# Substitutions in a minibinder against a Helicobacter FkbM family methyltransferase

The target is an FkbM family methyltransferase from Helicobacter, or possibly one domain of it. Its binding site is largely helical and mixes aliphatic and aromatic side chains with polar and charged ones. The minibinder has 65 residues and meets this surface with two helices.

Target sequence: MAISKEFKGEKMQKETLLEYLQRKIKRQRGDYKNKILFSQRILNPYLKVKYRFSKDYKNALAMQLDLIENAIVDPNGIGGINLKLHNAHVPKRYYDIFYRIFREMGGGNPKITIDCGAHAGLVTDLLLDCGAVVHLFEPNDILFPILQNKYKNNKNVILHKAALSNKDGKAKFMLNDSISQGNRLDSSGDYNEGYDEYYEVEVIDLVRYINENILNTNDRIYFLKLDIEGAEFDIIDKIIETKLYEKIDYIACETHERYFIDGKNKITNLKRLIKEHNINNILLDWI

Starting binder sequence: GDEDEERALREYERALDSLGRLVQDLLNDSSLFKSIEEFDRAFDRAMDNVIRSHANLVRELRRSR

Predicted complex (target, then binder):
Amino acid sequence: MAISKEFKGEKMQKETLLEYLQRKIKRQRGDYKNKILFSQRILNPYLKVKYRFSKDYKNALAMQLDLIENAIVDPNGIGGINLKLHNAHVPKRYYDIFYRIFREMGGGNPKITIDCGAHAGLVTDLLLDCGAVVHLFEPNDILFPILQNKYKNNKNVILHKAALSNKDGKAKFMLNDSISQGNRLDSSGDYNEGYDEYYEVEVIDLVRYINENILNTNDRIYFLKLDIEGAEFDIIDKIIETKLYEKIDYIACETHERYFIDGKNKITNLKRLIKEHNINNILLDWI
Amino acid sequence: GDEDEERALREYERALDSLGRLVQDLLNDSSLFKSIEEFDRAFDRAMDNVIRSHANLVRELRRSR
């Protein structure tokens, strides 16, 4: 982070941006945290029982202010990484993976990673800060131009406006709520047939893409995120069948079994297959 | 009801997220803000929203008992 950057037209001789922000956070912490912390001390046992509020932090605001302050003090180090981990809602059990990527960044070797279902790019931002090259996939007509503009000058991001599956093709995506709704591949007209609006997306066979575009010039992939609203089962099956998981250090997946009538059977069978093959790097609890 | 409580909790969580993402945006690209004063106003608004949504959550939890 370029802390020394000046806002246009003003010199920072009076105070650096970092020093100013540190002072602002310290004052806000005193004024708001004490008031909210007292209230949360009274109510936290109740919240814990009612909502299973079992986080290590007893005050969510205090935790957020700590993350912000640490990021301001150490924006290019672990402080910045921790804020981005939190903002991307990365589950805490995955934090060590990102710390490992970040520690190895100083070795000069780019880490190849894949962000399937990039949405607003929060995970891609985190991976880039850790020193990775990111192959990004997002089929959404509203989100993709935003991502394209966001990363237009960053050669460490390879963008694809495409959905992913175990085979190449085309699919229809329905216009539901283009930002807040998961769009799914059409498997049997499973989108609402009453919709008057849809758009066509390219579908890429992820395993084929990896073999042809990544592993032809690289030995390994460090991190693969699968969060693509229902195609995960078919893709993971193909990854296992082709033994591609042996070339990927970590595969993190939200399986979206709720989209299938037999979803419980699907997830149970997948977990059995993973165990039978002694696979330790396919993690099905992303989220 | 339970729906009101859950909505209040989601609003509080979104307010916390917005505060954190605002700072992340500044640290990633300070040119998103015309001046430090513009950032200050945005930060104060985000912080006020956290305080208000927390108070609303507390209120909904009391009403449900």

All structures, and all judgements of how a substitution affects binding, are computed rather than measured. Each candidate is built from and compared with the parent sequence, the best design at that point.

## L27I

Computed against the parent sequence, L27I is positive for binding. In helix 1, the binder's leucine rests against target A71 and I72, whereas isoleucine meets P75 in a target loop. The two side chains are equally large, so the benefit probably comes from shape, with branching nearer the backbone suiting this nonpolar patch. L27I is carried forward.

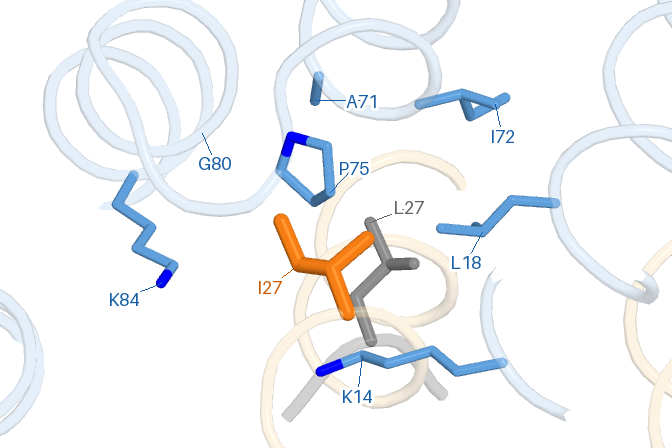
L27I beside target A71, I72 and P75, with the old side chain gray, the new one orange and target residues blue. Throughout, dashed lines are the polar contacts of just the one model drawn; some don't hold up in repeat predictions, and the text doesn't count them.

## E5S, L16Y and R62I

Under E5S, L16Y and R62I, predicted binding is worse. Binder L16, in helix 1, lies against target A60 and L61. Tyrosine instead reaches target M63, Q64, L67, I68 and H86, while binder V50 and I51 lose their contacts with target L61 and Y32. Position 5 only grazes the target with either residue, and R62I trades packing against target I42 for a marginal contact with Y46. The bulky tyrosine may shift how the helices sit, although its effect is not isolated. The parent sequence is retained.

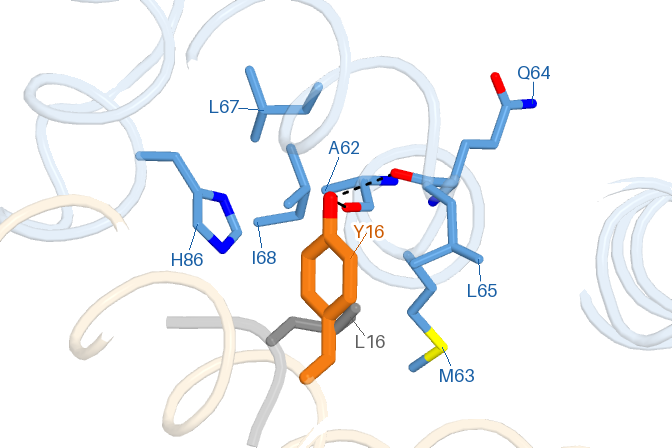
L16Y among target M63, Q64, L67, I68 and H86.

## R65Q

The binder bearing R65Q is predicted to outperform the parent sequence. This C-terminal residue loses its positive side-chain charge, but arginine and glutamine both only brush target Y46, so the contacts do not explain the gain. R65Q joins L27I in the parent sequence.

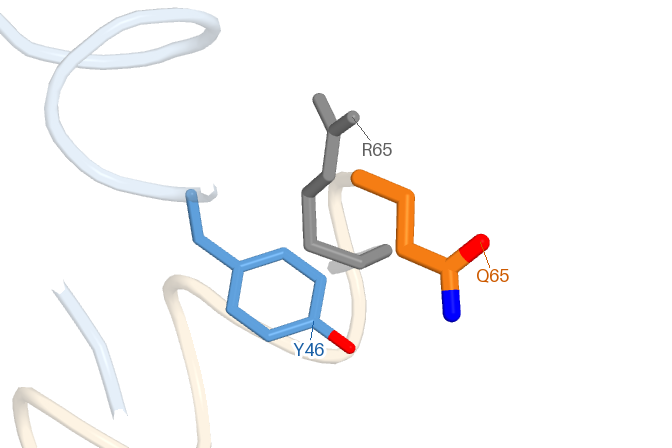
R65Q near target Y46.

## M47F

The M47F candidate is expected to be far less able to bind the target. In helix 2, the binder's methionine touches both target Y32 and L61. Phenylalanine keeps Y32 and meets target Q28 but gives up L61, and binder F43, a turn away, loses target L21. The ring may fit this space less readily than flexible methionine does. The substitution is dropped.

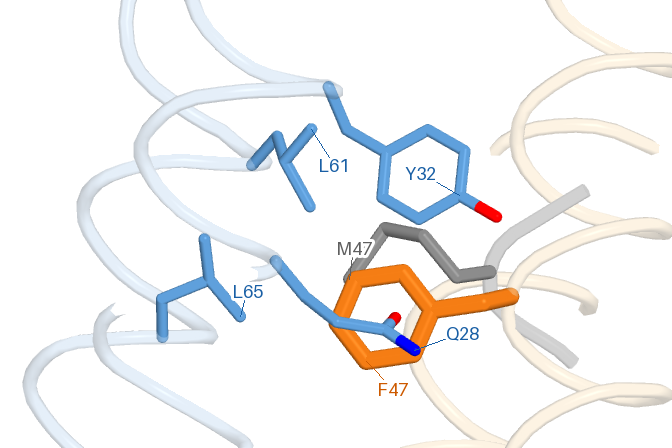
M47F with target Q28, Y32, L61 and L65.

## L26A

In modelled binding, L26A underperforms the parent sequence. Binder L26, in helix 1, nestles against target L17 and L18, whereas alanine scarcely reaches L17. Binder I27 picks up target L18, but binder V23 loses target L83. A methyl group is probably too small to cover this leucine-rich surface, and L26 stays.

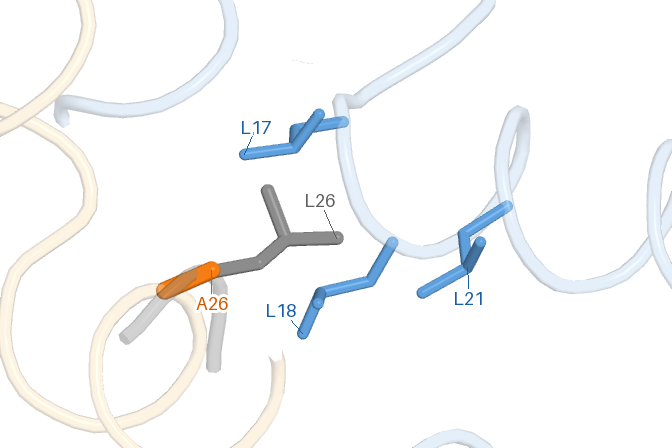
L26A facing target L17, L18 and L21.

## R21L, F43W and L61I

As a result of R21L, F43W and L61I, predicted affinity increases greatly. At binder position 43, tryptophan keeps the phenylalanine's contacts with target L21, K24 and I25, leaves Y32, and extends to L65 and I68. It also hydrogen-bonds to target Q28. The indole's broad face and NH donor appear well suited to a hydrophobic pocket with a polar edge.

In helix 1, binder R21 contacts target N87, and leucine adds target L122. Nearby, binder Q24 and N28 gain hydrogen bonds to target D125, although binder L19 loses target I68. Late in helix 2, binder I61 reaches target F53, where leucine has no stable partner. Any of the three substitutions could contribute, and all are carried forward.

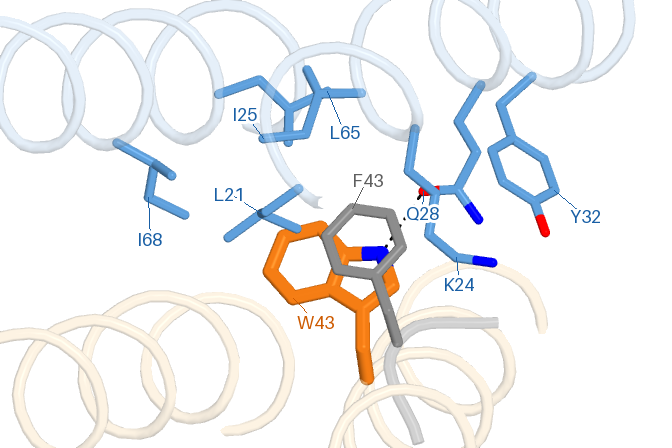
F43W among target L21, K24, I25, Q28, L65 and I68.

## L16I

Computed against the parent sequence, L16I is essentially flat for binding. Isoleucine gives up target A60 but preserves the packing against target L61 and Q64, along with the backbone hydrogen bond to Q64. Either aliphatic isomer seems adequate here, and the binder keeps L16.

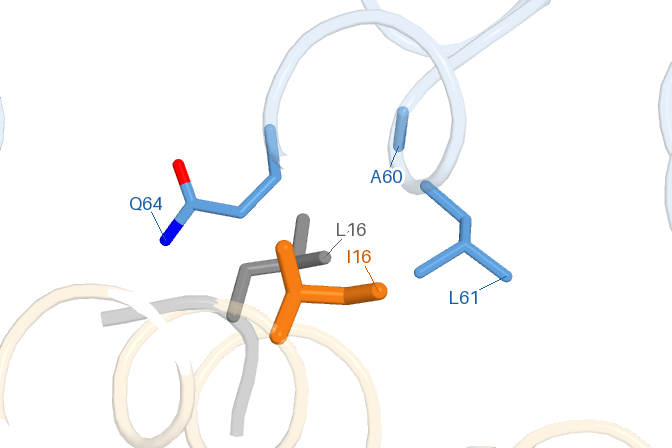
L16I beside target A60, L61 and Q64.

## L21Q, I36L and D48L

With L21Q, I36L and D48L, binding is predicted to be much worse. Glutamine at binder position 21 only skims target N87 and L122, and the hydrogen bonds from binder Q24 and N28 to target D125 disappear. In helix 2, I36L preserves contact with target L17 and Y20, while D48L removes only a faint contact with target Y32. The polar replacement at position 21 is thus the likeliest cause, although this candidate cannot separate the three. None is kept.

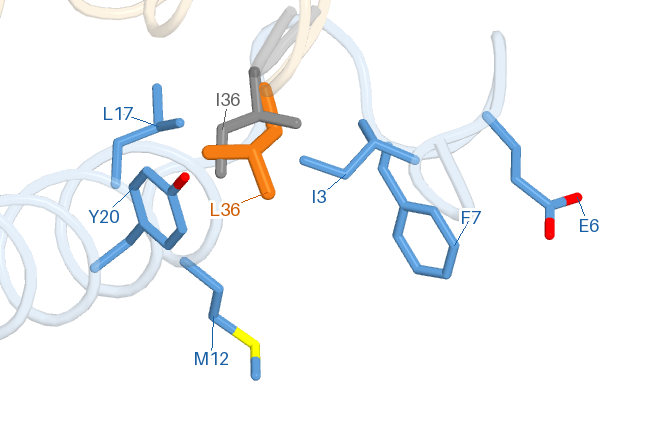
I36L with target F7, M12, L17 and Y20.

## M47Y

The binder bearing M47Y is predicted to perform much like the parent sequence. Methionine here contacts target Q28, Y32 and L61. Tyrosine loses Y32, keeps the other two and hydrogen-bonds to the backbone of Q28. Elsewhere, binder D17 gains polar contacts with target K50 and Y51.

An aromatic ring can therefore be accommodated at position 47. The hydroxyl and the retained contact with target L61 may distinguish tyrosine from phenylalanine, though the two are tested in different parent sequences. M47 remains.

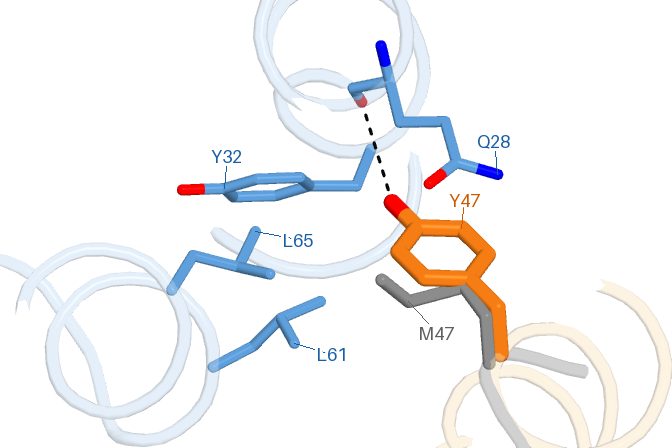
M47Y among target Q28, Y32, L61 and L65.

## D17E

D17E is expected to leave the binder about as able to bind the target. Both acids hydrogen-bond from helix 1 to target H89, and the longer glutamate also lies against it. Binder D2 and E5 gain salt bridges to target K50, while binder H54 loses target I36. Either carboxylate apparently serves the histidine, and the added contacts bring no clear benefit. D17 is retained.

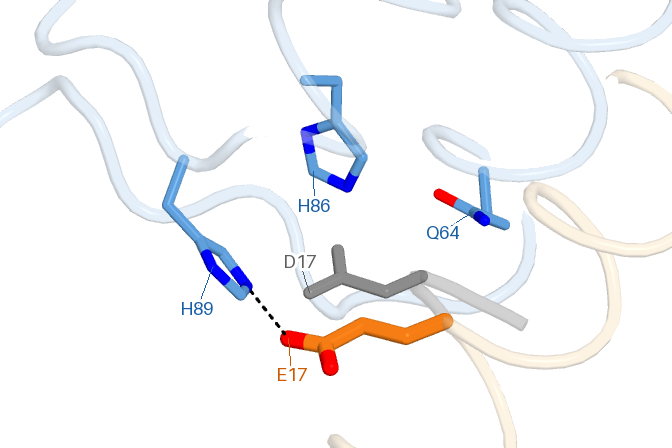
D17E near target Q64, H86 and H89.

## Y12F

The modelled binding of Y12F parallels that of the parent sequence. This helix 1 ring exchanges contact with target Y57 for target A60, and binder V50 loses target L61. The hydroxyl seems dispensable, perhaps because the ring still finds nonpolar surface. The parent sequence is unchanged.

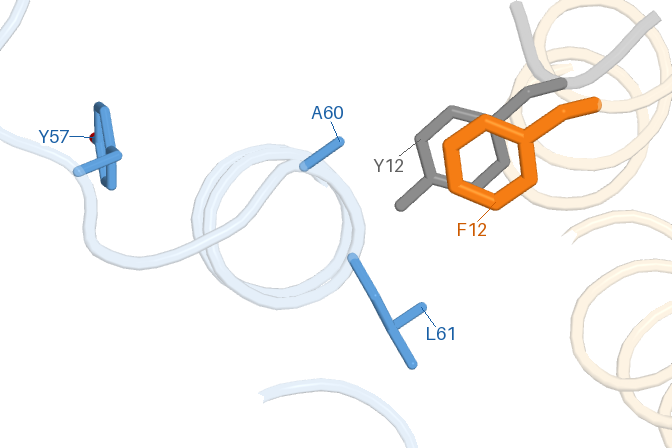
Y12F alongside target Y57, A60 and L61.

## L57K

As a result of L57K, predicted affinity falls sharply. In helix 2, binder L57 sits against target Y57, which lysine hardly touches. Binder V50 also loses target L61, and new contacts from binder E5, L9 and Y12 do not compensate. Placing a charge in a nonpolar patch probably carries a desolvation cost in addition to the lost packing. Leucine is kept.

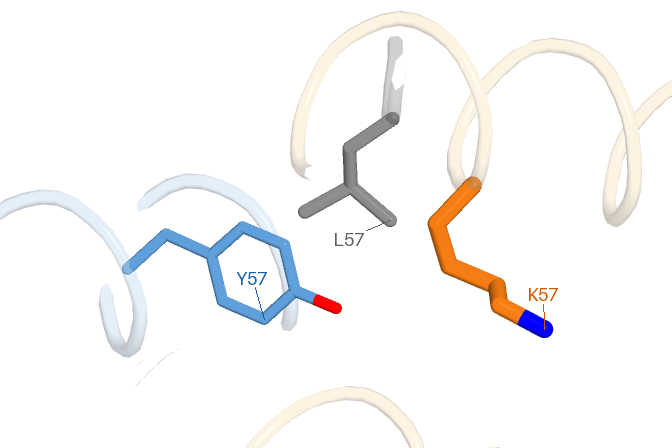
L57K next to target Y57.

## W43Q

Computed against the parent sequence, W43Q is negative for binding. Glutamine hydrogen-bonds to target K24 and Q28 but abandons the tryptophan's contacts with target L21, I25, L65 and I68. Binder L26 also loses target L18, and binder N28 its bond to target D125. Polar bonds apparently cannot replace the filling of this hydrophobic pocket, and W43 stays.

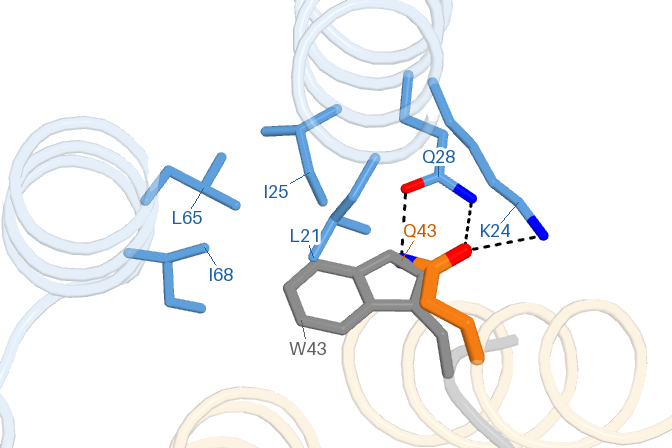
W43Q surrounded by target L21, K24, I25, Q28, L65 and I68.

## L21A

Under L21A, predicted binding is far worse. The binder's leucine covers target N87 and L122, whereas alanine retains only a glancing contact with N87. The hydrogen bond from binder N28 to target D125 is lost again. This single substitution shows the importance of binder L21 in the model, and supports the inference that L21Q harms the earlier triple candidate. Leucine, which may both bury nonpolar surface and steady the neighbouring hydrogen bonds, is retained.

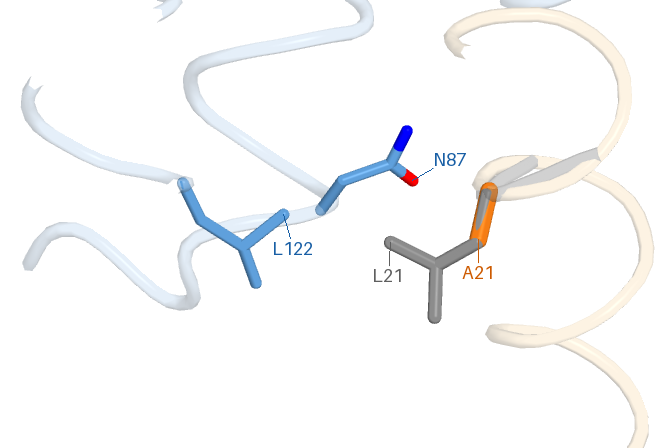
L21A opposite target N87 and L122.

## The resulting design

The best design carries R21L, L27I, F43W, L61I and R65Q. It is predicted to bind far better than the starting sequence, and its interface is modelled with confidence.

Final binder sequence: GDEDEERALREYERALDSLGLLVQDLINDSSLFKSIEEFDRAWDRAMDNVIRSHANLVREIRRSQ

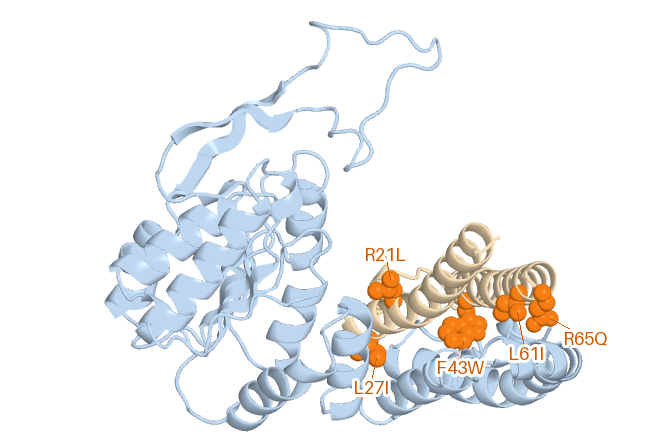
The final complex, with the target pale blue, the binder pale orange and side chains that differ from the start as orange spheres.

## What the predictions favor

On binder helix 1, the predictions favor leucine at position 21 against target N87 and L122, leucine at 26 against target L17 and L18, and isoleucine at 27 against target A71 and P75. Binder Q24 and N28 supply hydrogen bonds to the polar patch of target K84, N87 and D125, although neither is varied. Conservative exchanges are tolerated in the binder's aromatic residue at 12, aliphatic residue at 16 and acid at 17.

On helix 2, they favor a large aromatic at position 43, with tryptophan both filling the pocket and bonding to target Q28. Position 47 accepts methionine or tyrosine against target L61, and position 57 prefers leucine against target Y57. Binder I61 contacts target F53, but its own contribution is unresolved, and glutamine is preferred to arginine at the C terminus.

The changes to avoid are shrinking binder positions 21 or 26 to alanine, making 43 (and probably 21) polar, placing lysine at 57 and placing phenylalanine at 47. Across these candidates, added hydrogen bonds and salt bridges do not restore predicted binding when a key hydrophobic contact is lost.